# Shaping a minibinder for a Nostoc 4-Cys prefix protein

The target is a 4-Cys prefix domain-containing protein from an unclassified Nostoc, or possibly one domain of it.

Target sequence: MTYCINPHCPKPVDPANVNNPICRNCGSEILLQGRYRVIKQLGQGGFGNTFEVDECGKTKVLKVLTEKNPKAIELFQQEAKVLSQLNSVGIPKVEPDGYFTVLPKNSSVPLHCLAMEKIEGVNKA

Starting 64-residue minibinder: HMSVKEKFDKAYDEMSDDQKERVDKLLEAAGDDADDDFTLILIGGFVYDTMKANGVPMPENPFQ

Co-folded model of the target and the binder:
Amino acid sequence: MTYCINPHCPKPVDPANVNNPICRNCGSEILLQGRYRVIKQLGQGGFGNTFEVDECGKTKVLKVLTEKNPKAIELFQQEAKVLSQLNSVGIPKVEPDGYFTVLPKNSSVPLHCLAMEKIEGVNKA
Amino acid sequence: HMSVKEKFDKAYDEMSDDQKERVDKLLEAAGDDADDDFTLILIGGFVYDTMKANGVPMPENPFQ
């Protein structure tokens, strides 16, 4: 189970990528920052996508901003800062180095990424 | 049909105190742009996206 986060990847879900740090279809990173293996897509919105990632056996959520507007990028960076400052049960924790950029293969436009705690939601039947 | 501002204010009023603090800090960071529809949609989307990603049952994001 693996997912290539490059929005221009022709085959983002490919079993051949399971043990590769690099996507065999587009050449972009699968193992982000050498630490986050992208497992599956959790959601898709107007401004970005969310993914489940594995960091050394720990499950996390990765937000990837797809909006290119500089205002959106600035506020996404501020979101990362805000989440790192808050300490509340309902707010996913973000480490100080949880924000990063990834440059897809053959692209000059970086993807803005935010790794955060996966809060196991209220498990009520 | 509600305006973007009206949708945002309604969603804000229903947020927990912790989520309101998160949103307030983002609005402060937006500065003079805090009343701009794009800004409100973006901030609202950030909150909804993280709740949905963590398995909170949510209606579809009203801003998108």

The site spans a target helix bearing K71, L75, F76 and E79, strands bearing K63 and L65, and loops bearing F47, I91 and I119. None of these binders was made or tested; all structures and outcomes are computed.

Each trial applies swaps to the template, the best design so far, and only an improvement is carried forward. Residues belong to the binder unless labelled as the target's.

## Along the target's helix

Trial 1 is Q19H/F46K. Q19, in binder helix 2, touches target I91; F46, in helix 3, rests against target L75, F76 and E79. Will the swaps let the binder engage more strongly?

Result: No, far less strongly, by prediction. No reliable binding arrangement emerges. Lysine plausibly suits this largely oily patch poorly, though Q19H may contribute.

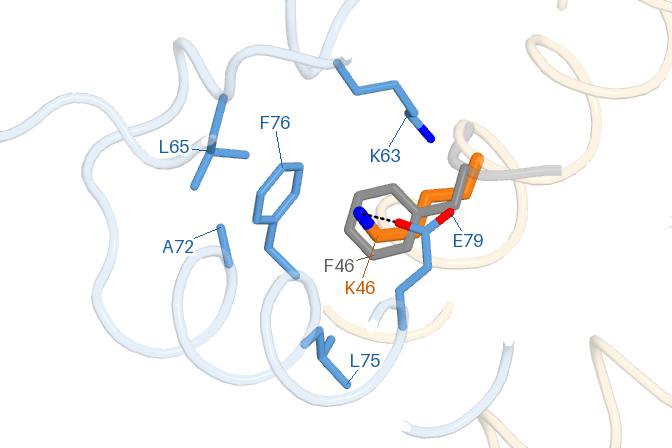
F46K near target L75, F76 and E79, with the old side chain gray, the new one orange and target residues blue. Only one of the repeated predictions is pictured each time, with dashes for its possible hydrogen bonds; the discussion ignores those that don't recur across predictions.

Trial 2 is D18R/L42I. D18 hydrogen-bonds to target S88; L42 meets target F47, A72 and L75. Does the variant bind less or more avidly than the template?

Result: Less avidly, as modelled. R18 bonds to the backbone of target V89, I42 keeps leucine's partners, and R22 loses its salt bridge to target E79. Either swap could be responsible.

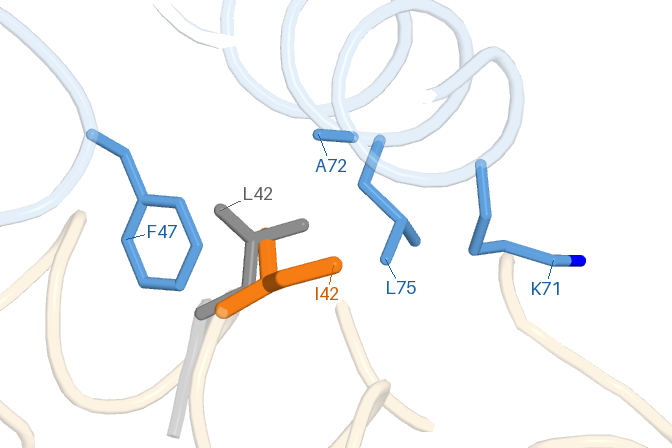
L42I beside target F47, A72 and L75.

Trial 3 is A30P/T39F/F46Y. A30 and T39 graze target L75, which F46 presses against. Do the swaps raise binding?

Result: They don't; predicted binding falls sharply. The binder cannot be placed confidently. Proline may disrupt helix 2, or the added bulk and hydroxyl may fit badly.

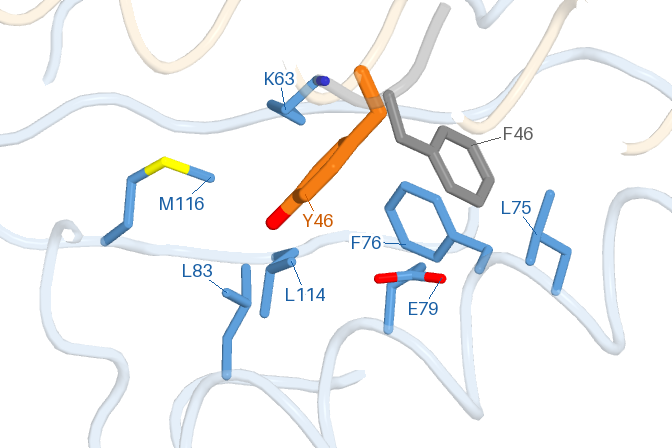
F46Y among target K63, L75, F76 and E79.

Trial 4 is A29D/A30T. In helix 2, A29 touches target Q78 and A30 brushes target L75. Is this variant the better binder?

Result: No, predicted worse. T30 settles against target L75, but D29 scarcely reaches target Q78. Both replacements favor helices less than alanine, which may matter.

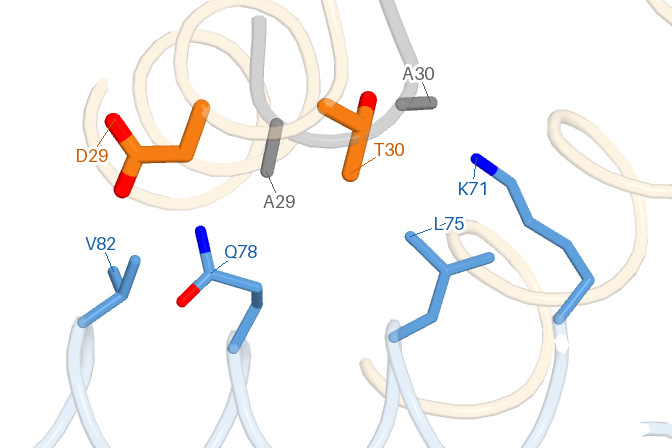
A29D/A30T near target L75, Q78 and V82.

Trial 5 is K25E/F38I/F46I. K25 touches target V82, F38 spans target F47, E67, N69, K71 and A72, and F46 covers the oily patch. Will the binder engage more strongly?

Result: No, far less strongly in the model. I38 loses nearly all contact, and I46 misses target F76. Poorer packing is a likely cause.

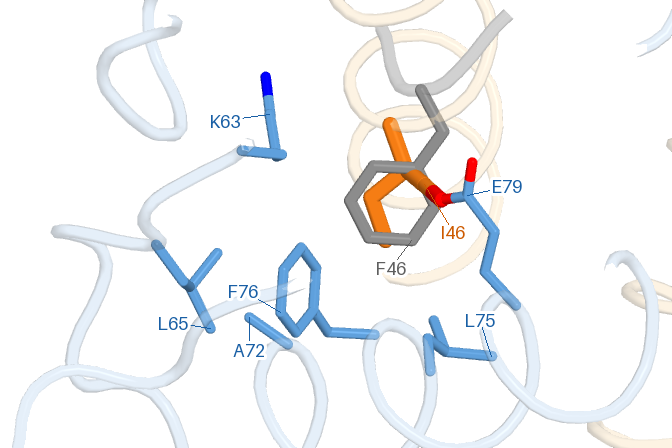
F46I facing target L75, F76 and E79.

Trial 6 is E21A/F46N. E21 lies against target L86, and F46 against target L75, F76 and E79. Does the variant bind less or more avidly?

Result: Far less avidly, by computation. No dependable complex appears, perhaps because small, polar asparagine cannot replace the ring.

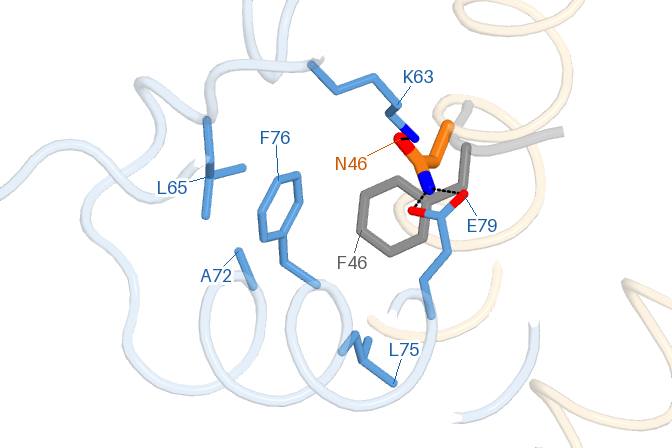
F46N near target L75, F76 and E79.

## The flanking loops and helix edge

Trial 7 is L26D/F38M/I41E. L26 touches target Q78 and E79; F38 and I41 share target F47. Do the swaps raise binding?

Result: They don't; predicted binding is about flat. M38 keeps some contacts, E41 still meets target F47, and D26 sits near the like-charged target E79. The contacts don't explain this tolerance.

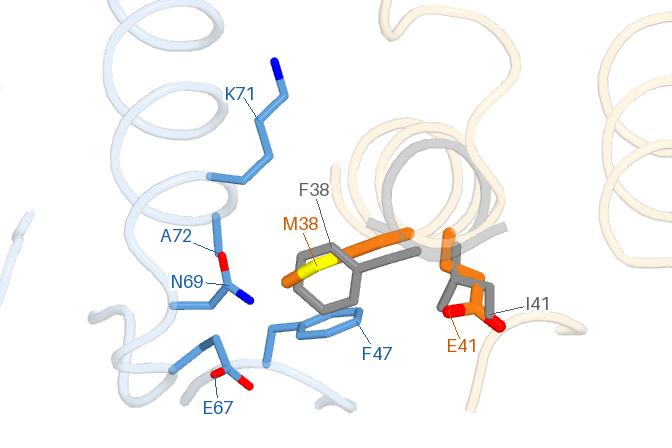
F38M/I41E beside target F47, E67 and N69.

Trial 8 is D33Y/N54L. Loop residue D33 touches target K71; N54, in helix 3, hydrogen-bonds to the backbone of target I119. Is this the better binder?

Result: No, predicted far worse. Its placement is uncertain, so the cause cannot be traced to either swap.

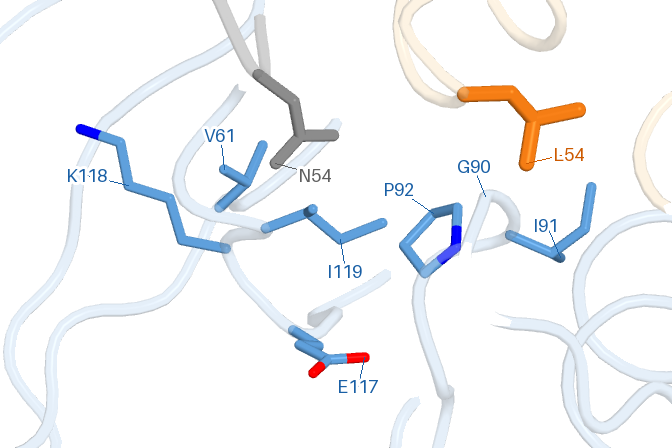
N54L, laid onto the template's pose, near target E117, K118 and I119.

Trial 9 is H1G/N54Q. H1 has no lasting target contact, while N54 holds the backbone of target I119. Will the binder engage more strongly?

Result: Yes, more strongly by prediction, and this becomes the template. Q54 bonds to the backbones of target E117 and I119, while G1 stays clear. Glutamine's extra reach probably helps, although it was not tried alone.

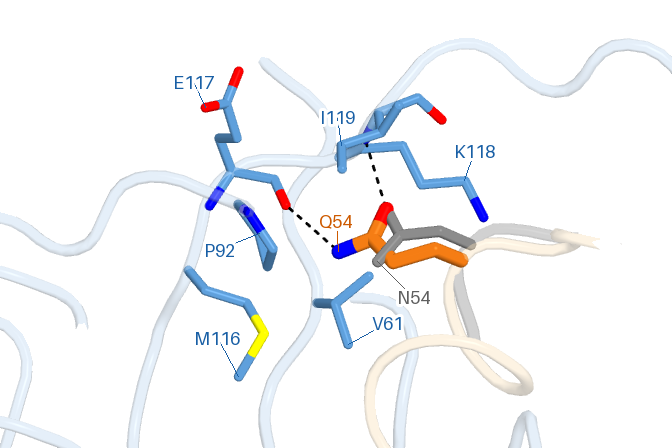
N54Q beside target E117, K118 and I119.

Trial 10 is K25M/A29Q/T39V. K25 touches target V82 and L86, A29 meets target Q78, and T39 skims target K71 and L75. Does the variant bind less or more avidly?

Result: Less avidly, as computed. V39 packs more closely, but D36 loses its salt bridge to target K71 and F38 leaves target F47. These losses may outweigh the gain.

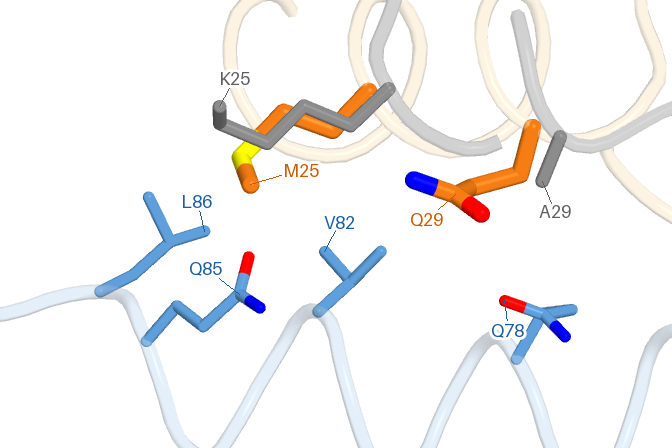
K25M/A29Q along target Q78, V82 and L86.

## The face under binder helix 3

Trial 11 is D36N/F46T. D36 pairs with target K71; F46 contacts target L65, L75, F76 and E79. Do the swaps raise binding?

Result: They don't; they greatly lower predicted binding. The salt bridge disappears, and T46 hydrogen-bonds to target K63 and E79 but abandons the nonpolar partners. The new bonds apparently cannot compensate.

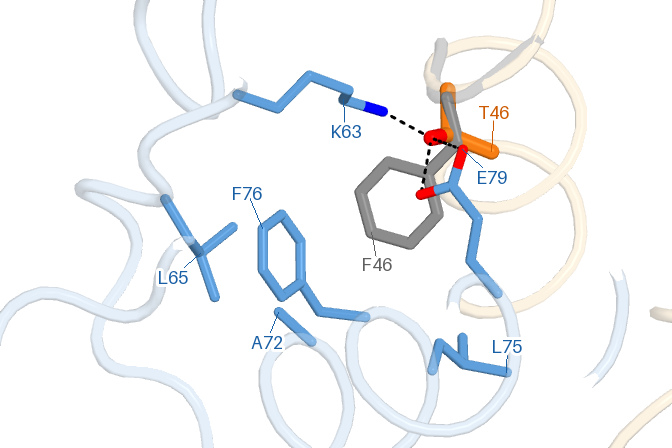
F46T near target K63, F76 and E79.

Trial 12 is I41E/L42K. Both original residues touch target F47, and L42 also meets target A72 and L75. Is this the better binder?

Result: No, predicted worse. K42 gains a salt bridge to target E67, but E41 only grazes target F47 and F38 loses it. Thinner coverage of that ring may be the cost.

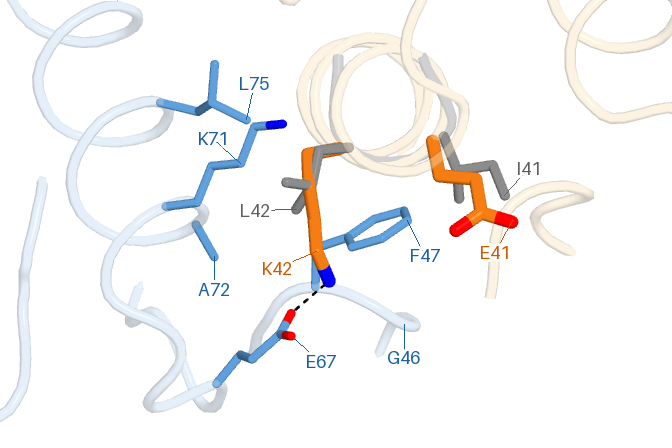
I41E/L42K around target F47, E67 and L75.

Trial 13 is L26F/F38Y. L26 rests on target Q78 and E79, and F38 on target F47 and N69. Will the binder engage more strongly?

Result: No, less strongly, as modelled. F26 adds target L75, while Y38 trades target F47 for K71. The larger side chains may shift the fit unfavorably.

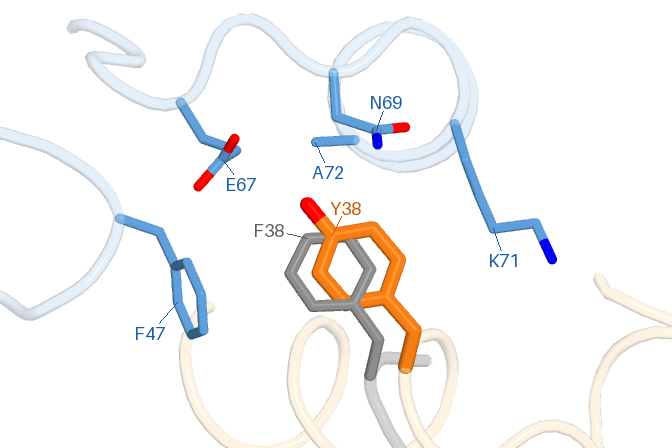
F38Y near target F47, N69 and K71.

## Around target E79 and the binder's outer surface

Trial 14 is R22Y/F38E/G45S. R22, in helix 2, pairs with target E79 but lies near positive target K63. F38 touches target F47 and N69; G45 has no steady partner. Does the variant bind less or more avidly?

Result: Far more avidly, by prediction, making it the template. Y22 hydrogen-bonds to target E79 and nestles against target L83, L86 and I91. E38 bonds to target N69, and S45 meets target F47. Relieved repulsion and added packing plausibly help, but no swap is isolated.

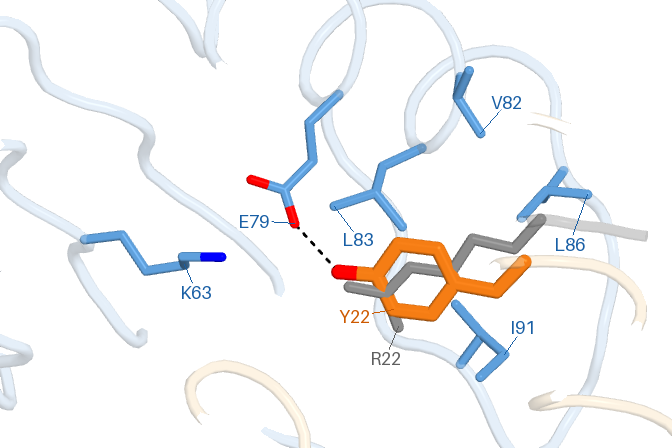
R22Y among target K63, E79, L83 and I91.

Trial 15 is D13N/V23A/E60K. These positions, in helix 1, helix 2 and a loop, have no steady target contact. Do the swaps raise binding?

Result: They don't; expected binding is essentially flat, probably because the replacements also stay off the interface.

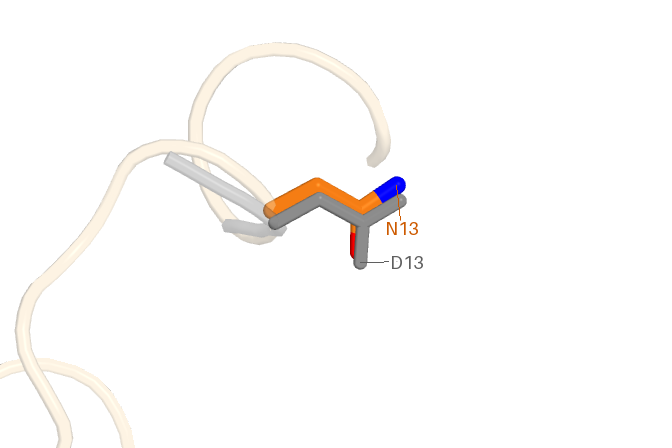
D13N, with no target residue close enough to draw.

Trial 16 is Y22F/A29S/F46L. Y22 bonds to target E79, A29 touches target Q78, and F46 fills the oily patch. Is this the better binder?

Result: No, predicted comparable. F22 retains the packing without the hydrogen bond, S29 bonds to target Q78, and L46 still reaches target L75 and F76. Neither the hydroxyl at 22 nor the ring at 46 seems essential here.

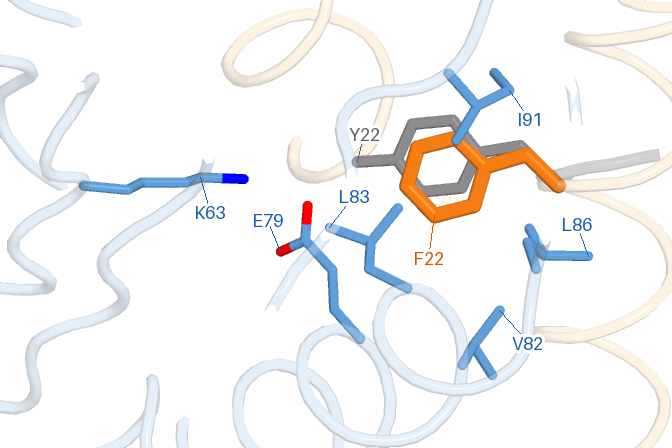
Y22F beside target E79, L83 and I91.

Trial 17 is Y22R/F46N/P57M. Y22 contacts target E79, L83, L86 and I91, F46 covers the oily patch, and loop residue P57 has no steady partner. Will the binder engage more strongly?

Result: No, far less strongly by computation. R22 keeps only target L83, and N46 exchanges nonpolar contacts for bonds to target K63 and E79. Lost packing at both positions probably contributes.

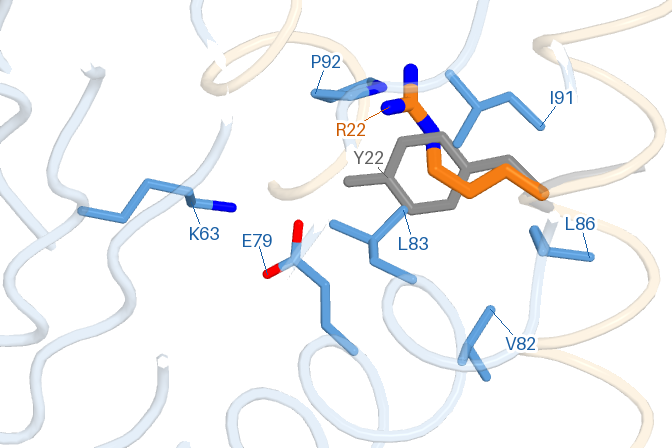
Y22R near target K63, E79 and L83.

Trial 18 is D13N/D32E. Neither D13 in helix 1 nor D32 in a loop steadily touches the target. Does the variant bind less or more avidly?

Result: About equally avidly, as predicted. Neither mild change creates a contact, which likely explains it.

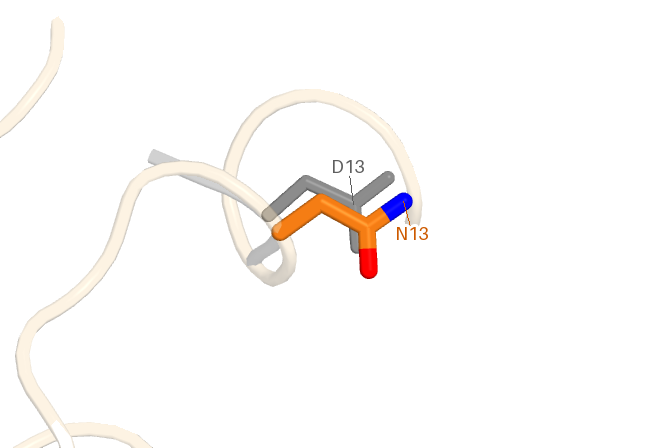
D13N, with no target residue in drawing range.

Trial 19 is Y22E/Q54V. Y22 bonds to target E79, and Q54 to the backbones of target E117 and I119. Do the swaps raise binding?

Result: They don't; modelled binding is roughly flat. E22 approaches the like-charged target E79, while V54 lies against target V61, P92, M116 and I119. Valine's packing may offset losses at 22.

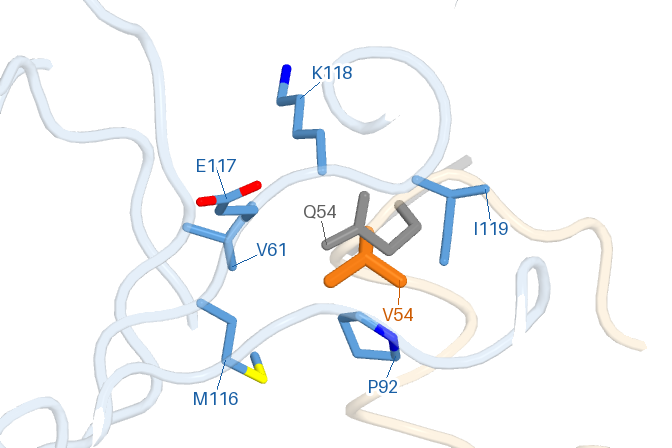
Q54V among target V61, P92, M116 and I119.

## The whole interface

The best design comes from trial 14. It carries H1G/R22Y/F38E/G45S/N54Q and is predicted to bind far better than the start.

Final sequence: GMSVKEKFDKAYDEMSDDQKEYVDKLLEAAGDDADDDETLILIGSFVYDTMKAQGVPMPENPFQ

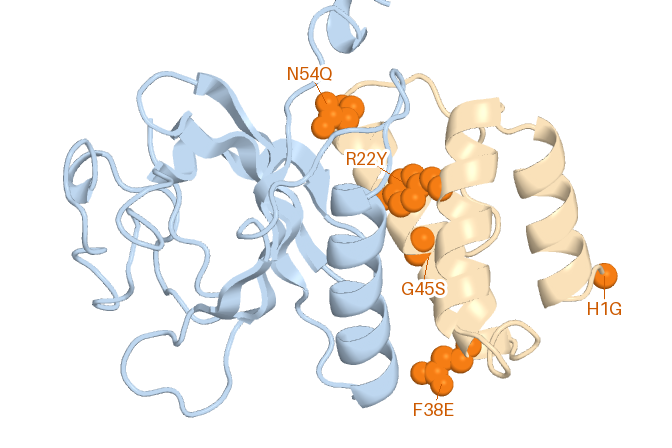
The final complex, with the target pale blue, the binder pale orange and side chains that differ from the start as orange spheres.

The predictions favor phenylalanine or leucine at binder position 46, reaching target L75 and F76. Every variant with lysine, asparagine, threonine, tyrosine or isoleucine there fares far worse, though always alongside other swaps.

At 22, they favor an aromatic ring against target L83, L86 and I91 over arginine near target K63. At 54, glutamine suits the backbone of target E117 and I119, and valine is comparable when paired with E22.

Around these anchors, the favored design keeps L42 and S45 against target F47, D36 paired with target K71, E38 bonded to target N69, and a small residue at 29. Above all, the predictions argue against trading nonpolar packing at 46 for hydrogen bonds.